# Nanobody mutations against ribosomal protein bS16

The target is bacterial small ribosomal subunit protein bS16.

Target sequence: MATVAIRLKRMGTKKKPHNRIIVIDRQRARDGRAIEEVGYYDASKQPPLVKMDVERIRYWVSQGAACSPTVKTLFKRYVAAGAGTAPAA

Starting nanobody, numbered sequentially along the chain: QVQLQESGGGLVQSGGSLRLSCAASRNNVFFLSMGWYRQAPGNQRELVASIDSDDDIKYVDSVKGRFTISRDIAENTVYLQMNSLNPEDTAVYYCKGRRVYGGREVDYWGKGTQVTVSS

Modelled complex:
Amino acid sequence: MATVAIRLKRMGTKKKPHNRIIVIDRQRARDGRAIEEVGYYDASKQPPLVKMDVERIRYWVSQGAACSPTVKTLFKRYVAAGAGTAPAA
Amino acid sequence: QVQLQESGGGLVQSGGSLRLSCAASRNNVFFLSMGWYRQAPGNQRELVASIDSDDDIKYVDSVKGRFTISRDIAENTVYLQMNSLNPEDTAVYYCKGRRVYGGREVDYWGKGTQVTVSS
């Protein structure tokens, strides 16, 4: 069973909520300290703002990390949009 | 492997303006905060302005009202609009990004851009 998870961590205020996408050790999940922060999600934007470090997420998944259902959905959409594979000019 | 690159520095007359930009070499790296520091010869590097992912902004008192920091999370860039420049603003300006990696907060620094304000 994977001891590492990739999930959303709710941040901000009630007026300006957003999420960080974090890699955590499940044994330490209650204190909220992340092994790595790999993205940002703000559902209140139009369109929703998604930022994902695709290389680091793939690395952790290759090491057996479990993505939450929301992270899986966001990741599939982000990669399909080509954001993680386009080189910067 | 993550590099920050500043641009927009230069020579400007007192009362003038400059806009600094800073971009990360990997567009998808997430920073908890980004900011600008400056260092004049013989001085310690000091915070000028910072912005975090909650859009909480800090400025050193000497630049309040004159400088504006902003950030584009999607483009992984941070900007510093510097207005009403005076010779005391002359320094090398450094971009900083802070992320969580390896279970701790890690700071990344750009190489700096020179800002020189002549009287």
């Amino acid at each position: 069973m994977a001891t590492v998870a990739i999930r959303l961590k709710r941040m901000g205020t009630k007026k300006k909520p957003h999420n960080r996408i974090i890699v955590i050790d499940r044994q330490r999940a209650r204190d909220g300290r992340a092994i790595e922060e790999v993205g940002y999600y703000d559902a209140s934007k139009q369109p929703p703002l998604v930022k994902m470090d695709v290389e680091r997420i793939r690395y952790w998944v290759s090491q057996g990390a479990a993505c939450s259902p929301t992270v899986k959905t966001l990741f599939k959409r982000y990669v399909a949009a080509g954001a993680g594979t386009a080189p910067a000019a | 492997q993550v590099q920050l690159q500043e641009s927009g520095g230069g020579l400007v007359q007192s009362g003038g303006s400059l806009r600094l930009s800073c971009a990360a070499s990997r567009n998808n790296v997430f920073f908890l905060s980004m900011g600008w520091y400056r260092q004049a010869p013989g001085n310690q590097r000091e915070l000028v302005a910072s912005i975090d992912s909650d859009d909480d902004i800090k400025y050193v008192d000497s630049v309040k009202g004159r400088f504006t920091i902003s950030r584009d999370i999607a483009e992984n860039t941070v900007y510093l609009q510097m207005n009403s420049l005076n010779p005391e603003d002359t320094a090398v300006y450094y971009c900083k990004g802070r992320r969580v990696y390896g279970g701790r907060e890690v700071d990344y620094w750009g190489k700096g851009t020179q800002v020189t304000v002549s009287s």

All structures and binding effects here are computed, so treat them as plausible estimates rather than measurements.

## CDR1 and the neighboring loops

Round 1. Could N27Y give the binder a tighter hold on the target?

Result: No, the predicted hold is much looser. Asn27 in CDR1 only grazes target Lys51, and with tyrosine there the binder cannot be placed reliably. The ring may be too bulky.

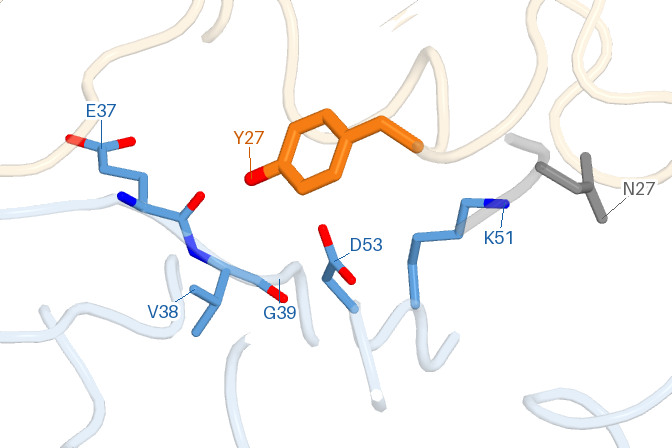
N27Y overlaid on the earlier pose near target Lys51 and Asp53, with the old side chain gray, the new one orange and target residues blue. Each close-up shows one of several predicted models, with close polar atoms joined by dashes; some don't hold up in repeat predictions, and the text doesn't count them.

Round 2. Is it true that V29Y + S53L would leave binding unaffected?

Result: Yes, predicted binding is essentially unchanged. Tyr29 in CDR1 remains peripheral, while Leu53 in CDR2 rests against target Arg20 and Tyr40, improving on serine's faint contact. Binder Asp54 gains a hydrogen bond and Asn28 loses one, so the changes may cancel.

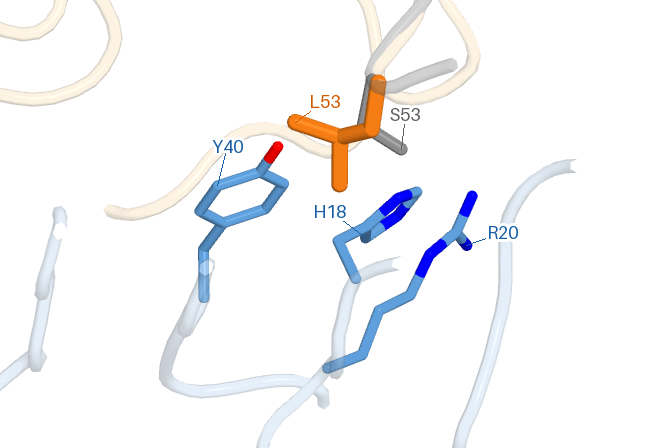
S53L beside target His18, Arg20 and Tyr40.

Round 3. Would N28S + V100I + Y101R disrupt binding?

Result: Yes, predicted binding suffers. In the incumbent, the best design so far, Asn28 hydrogen-bonds to target Tyr78, while CDR3's Val100 and Tyr101 lie against target Ile35, Glu36 and Arg56. The variant has no dependable pose, and no single mutation can be blamed.

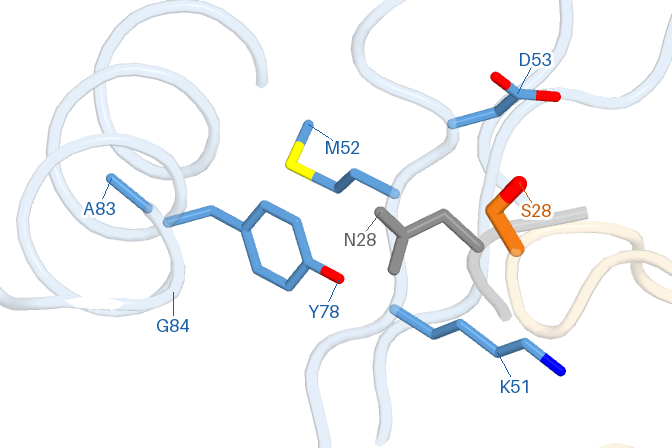
N28S near target Lys51, Met52 and Tyr78.

Round 4. Does V29I leave the target bound more firmly than the incumbent does?

Result: No, about as firmly in the model. Both side chains merely brush target Asp53, so the extra carbon apparently finds little to cover.

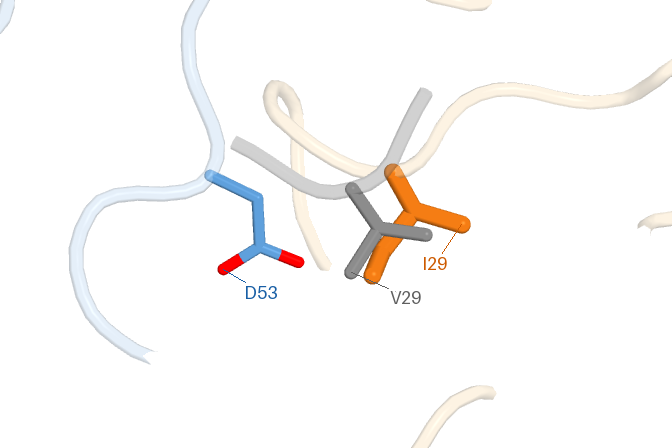
V29I beside target Asp53.

Round 5. Could N27L + S53G tighten the hold?

Result: No, the expected hold is far looser. Asn27 and Ser53 only skim target Lys51 and Arg20, yet replacing them leaves no trustworthy pose. Such light contacts do not explain the loss; loop shape may matter.

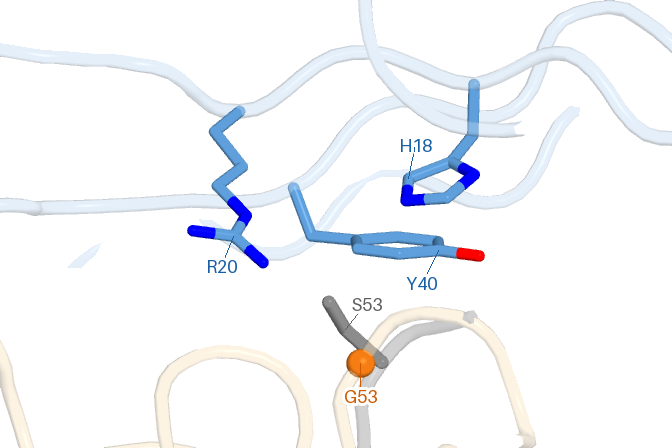
S53G overlaid on the earlier pose near target His18, Arg20 and Tyr40.

Round 6. Would L32Q + V100Q + G102I leave binding as it is?

Result: Yes, the prediction hardly moves. Gln32 in CDR1 loses most of leucine's contact with target Glu37, and Gln100 keeps target Glu36 but lets go of Ile35. Possibly in compensation, Ile102 makes a backbone hydrogen bond to Glu36, and CDR2 gains polar contacts with target His18 and Arg20.

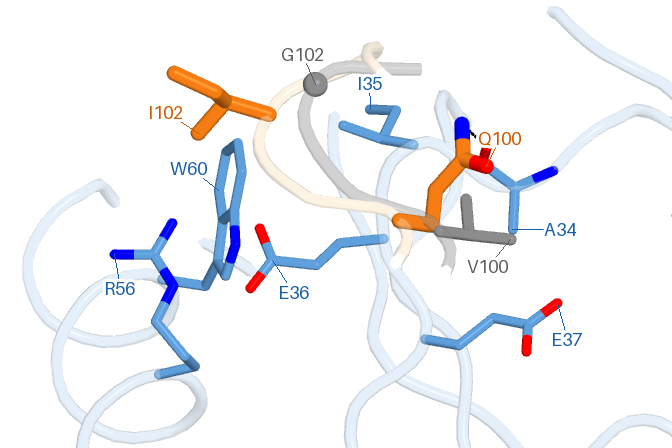
V100Q + G102I near target Ile35, Glu36 and Glu37.

Round 7. Would V29R + S53Y + Y101M disrupt binding?

Result: Yes, binding is predicted to weaken. Two lightly engaged binder residues grow larger, and the Tyr101 ring against target Glu36 and Arg56 is removed. Without a credible pose, the cause stays unclear.

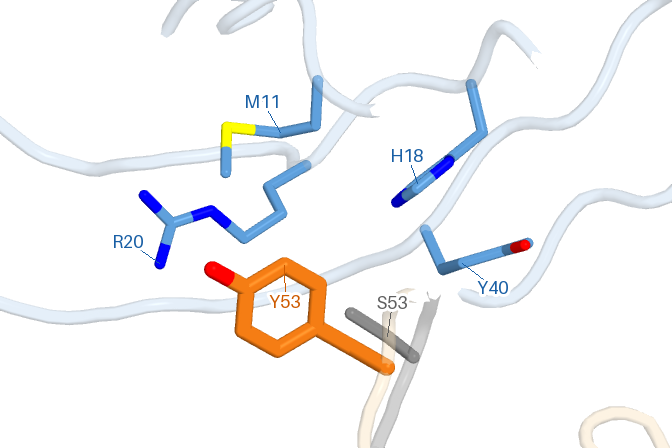
S53Y near target His18, Arg20 and Tyr40.

Round 8. With N28L + D54Q, is the target held more firmly than by the incumbent?

Result: No, much less firmly in the prediction, and no reliable pose emerges. Leucine cannot reproduce Asn28's side-chain hydrogen bond to target Tyr78. Binder Asp54, which grazes target Met11, also loses its charge, so either change could contribute.

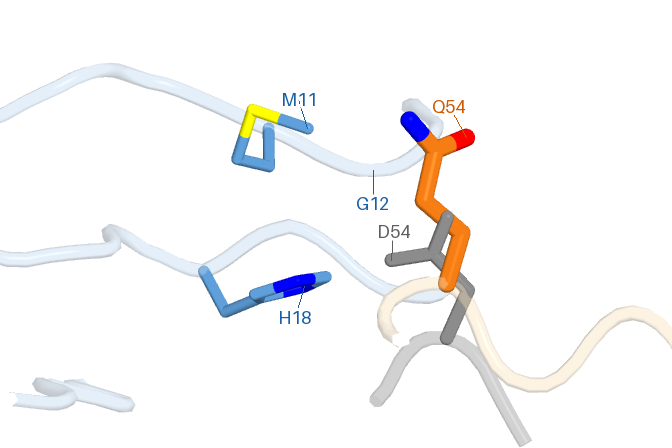
D54Q near target Met11, Gly12 and His18.

## CDR3 and the target around Ile35

Round 9. Could R98E + V100R give the binder a tighter hold?

Result: Yes, the computed hold is tighter, and this becomes the incumbent. Val100's packing against target Ile35 and Glu36 gives way to a hydrogen bond from Arg100 to the target's Ala34 backbone. Binder position 98 has no stable target contact either way. Elsewhere, binder Arg99 gains a salt bridge to target Asp53, and binder Asn28 and Ile73 engage target Lys51. The pair shares the credit.

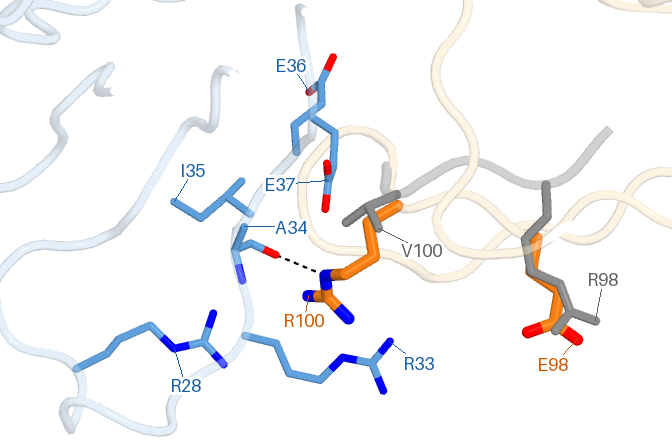
R98E + V100R with target Ala34, Ile35 and Glu36.

Round 10. Is it true that R100L would leave binding unaffected?

Result: No, predicted binding drops. Leucine lies against target Ala34, Ile35 and Glu36 but cannot donate arginine's hydrogen bond. Binder Asn28 and Phe30 lose contacts too. Nonpolar packing seems a poor substitute for a polar link here.

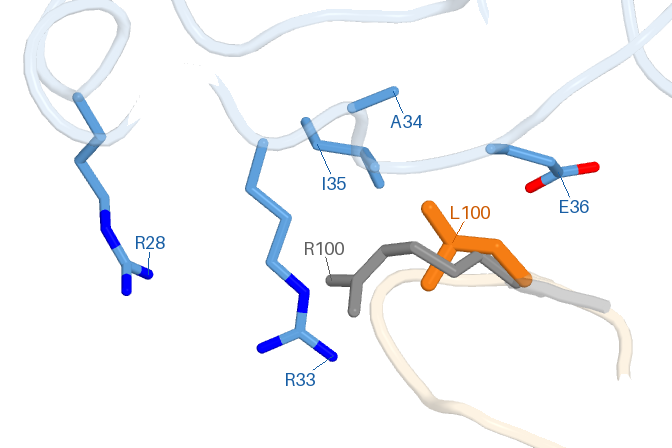
R100L beside target Ala34, Ile35 and Glu36.

Round 11. Would S33T disrupt binding?

Result: No, it enhances predicted binding and joins the incumbent. Neither residue at this CDR1 position steadily touches the target, and binder Arg99 even loses its salt bridge to target Asp53. The contacts do not explain the gain; threonine's branch might steady the loop.

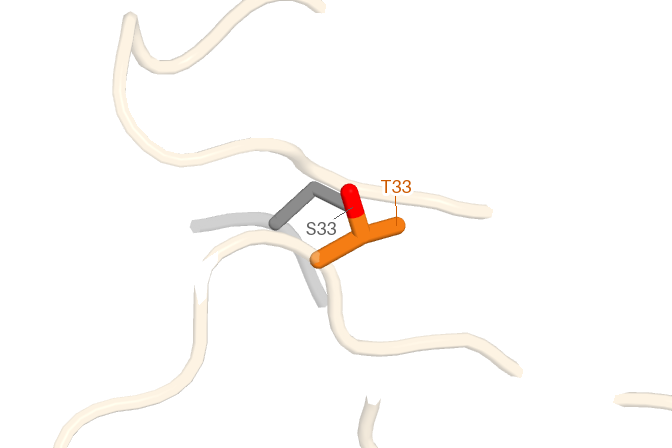
S33T, with no target residue close enough to draw.

Round 12. Does R100I leave the target more firmly bound?

Result: No, far less firmly in the model. Isoleucine touches target Ile35 but gives up the hydrogen bond to the Ala34 backbone, and binder Tyr101 loses its hydrogen bond to target Arg56. Arginine's long, polar side chain seems worth keeping despite the like charge of nearby target Arg33.

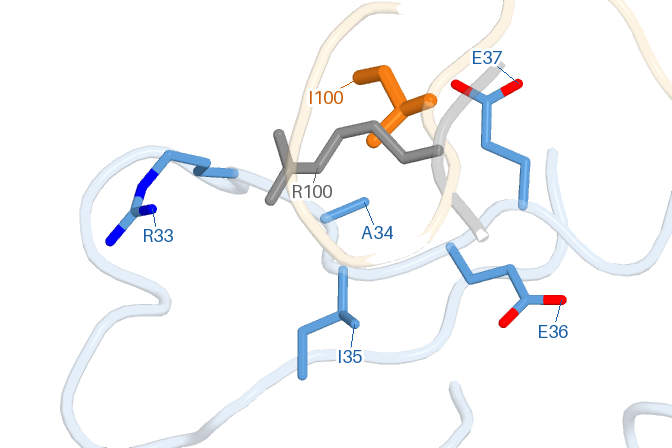
R100I near target Arg33, Ala34 and Ile35.

## The target surface from Glu37 to Arg56

Round 13. Could N28D + L32P + Y101R tighten the hold?

Result: Yes, the predicted hold tightens, making this the incumbent. The pose shifts. Asn28 contacted target Lys51, Met52 and Tyr78, whereas Asp28 makes backbone-to-backbone hydrogen bonds with target Val54, Glu55 and Gly84. Pro32 keeps leucine's packing on target Glu37 and may stiffen CDR1.

Arg101 trades tyrosine's hydrogen bond to target Arg56 for a salt bridge with target Glu55, though it remains against the like-charged Arg56. Binder Ser53 gains hydrogen bonds to target Arg20 and Glu37, while binder Arg26 loses its bridge to target Asp53. Y101R also appeared in the weaker round 3 variant, so the gain can only be assigned to the combination.

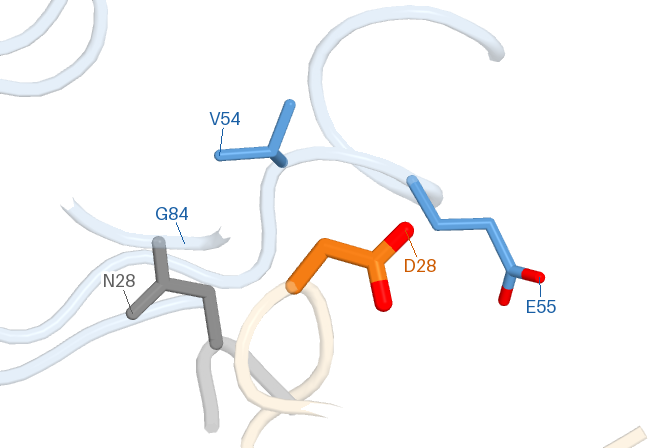
N28D with target Val54, Glu55 and Gly84, the old binder overlaid on the new pose.

Round 14. Would binding be unaffected by F30W + P32L + D52A?

Result: No, predicted binding falls sharply. Trp30 in CDR1 keeps all of phenylalanine's partners, but Leu32 only skims target Glu37, and Ala52 in CDR2 loses aspartate's faint contact with target Arg20. Binder Arg26 and Asp28 lose their links to target Glu55, and binder Ser53 its bond to Glu37. Together the mutations may unseat the loops.

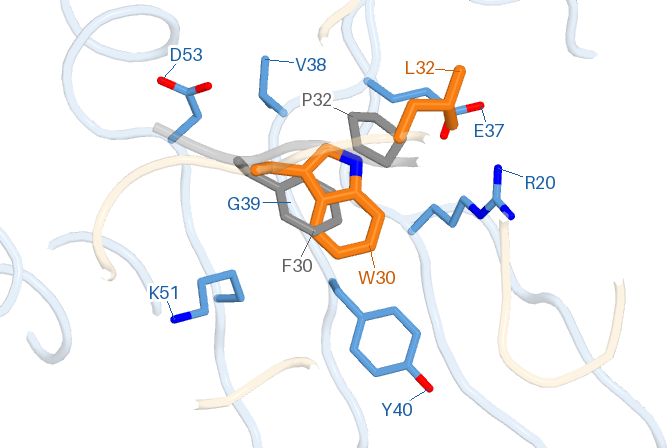
F30W + P32L near target Arg20, Glu37, Tyr40 and Lys51.

Round 15. Would D28R + R100H + R101L disrupt binding?

Result: No, predicted binding looks undisturbed. Arg28 keeps one backbone link, to target Val54, and packs against it. His100 stays against target Glu36 but loses arginine's hydrogen bond, by now to the Ile35 backbone. Leu101 gives up the salt bridge to target Glu55 but also avoids the like charge of target Arg56, which may offset some losses.

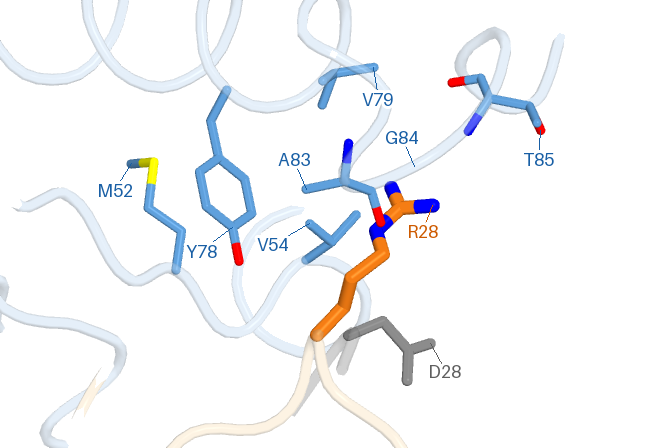
D28R near target Val54, Tyr78 and Gly84.

Round 16. Does V29A + R99W hold the target more firmly than the incumbent does?

Result: No, the modelled hold is far weaker. Trp99 still lies against target Arg56 but cannot make arginine's salt bridges to target Asp53 and Glu55. Ala29 loses valine's packing on Glu55, and several CDR1 backbone bonds disappear. Removing positive charge from this acidic patch is a plausible cause, though the mutations are not tested apart.

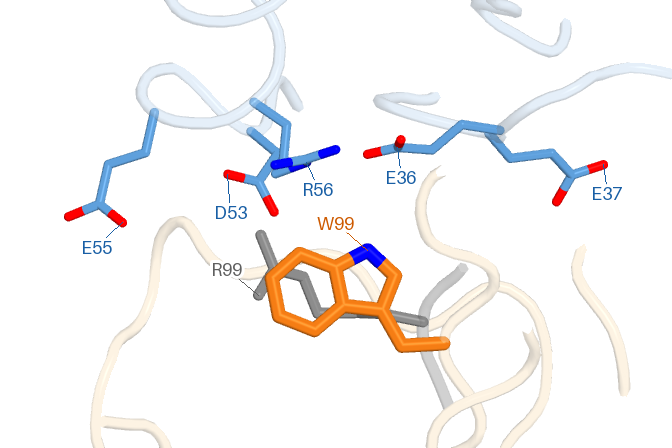
R99W near target Asp53, Glu55 and Arg56.

Round 17. Could F30V give the binder a tighter hold?

Result: No, the predicted hold is looser. Phe30 spreads across target Glu37, Val38, Gly39, Tyr40, Lys51 and Asp53, whereas valine reaches only Val38 and Lys51. Binder Arg26 and Asp28 also lose links to the target helix at Val54 and Glu55. The ring probably both covers the strands and positions CDR1.

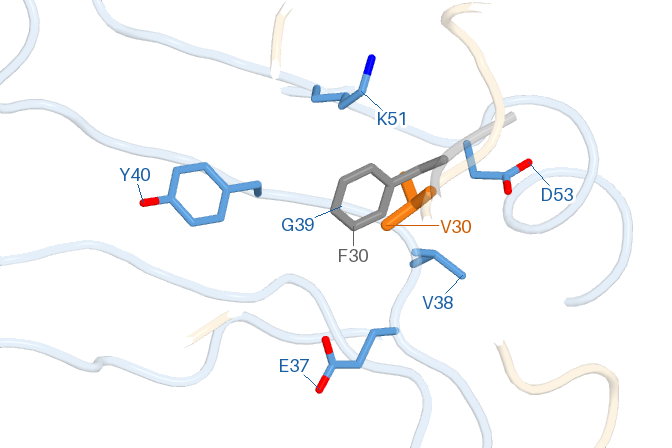
F30V against target Val38, Gly39, Tyr40 and Lys51.

## What the target wants from a binder

The best design comes from round 13 and carries N28D + L32P + S33T + R98E + V100R + Y101R. It is predicted to bind far better than the start, with a confidently modelled interface.

Its sequence: QVQLQESGGGLVQSGGSLRLSCAASRNDVFFPTMGWYRQAPGNQRELVASIDSDDDIKYVDSVKGRFTISRDIAENTVYLQMNSLNPEDTAVYYCKGERRRGGREVDYWGKGTQVTVSS

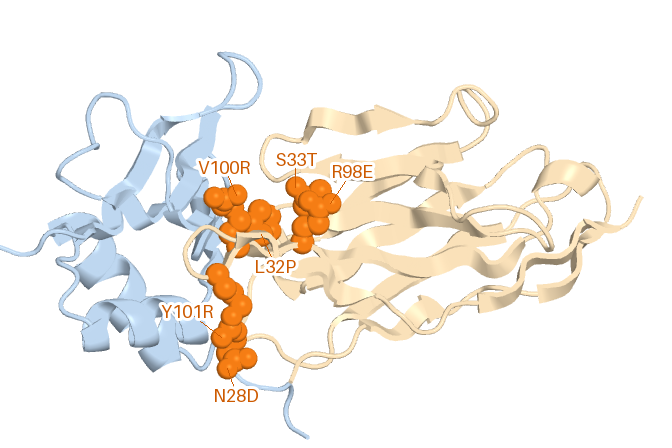
The final complex, with the target pale blue, the binder pale orange and side chains that differ from the start as orange spheres.

In CDR1, the predictions favor a broad ring, Phe30, over the target strands around Val38, Tyr40 and Lys51, with framework Ile73 packing alongside. They also favor a loop shape that lets the Asp28 backbone meet target Val54 and Glu55. Pro32 accompanies that arrangement, and Thr33 appears to help indirectly.

In CDR3, they favor positive charge at Arg99, facing target Asp53 and Glu55, and a hydrogen-bond donor such as Arg100 beside the target's Ala34 and Ile35 backbone. Binder Arg26 and Arg101 also pair with Glu55, although Arg101 can be replaced in combination. In CDR2, small polar Ser53 and acidic Asp54 complement target Arg20.

The predictions argue against tyrosine at binder position 27, shrinking Phe30 to valine, and replacing Arg100 with leucine or isoleucine. With less certainty, they discourage removing the charge of Arg99.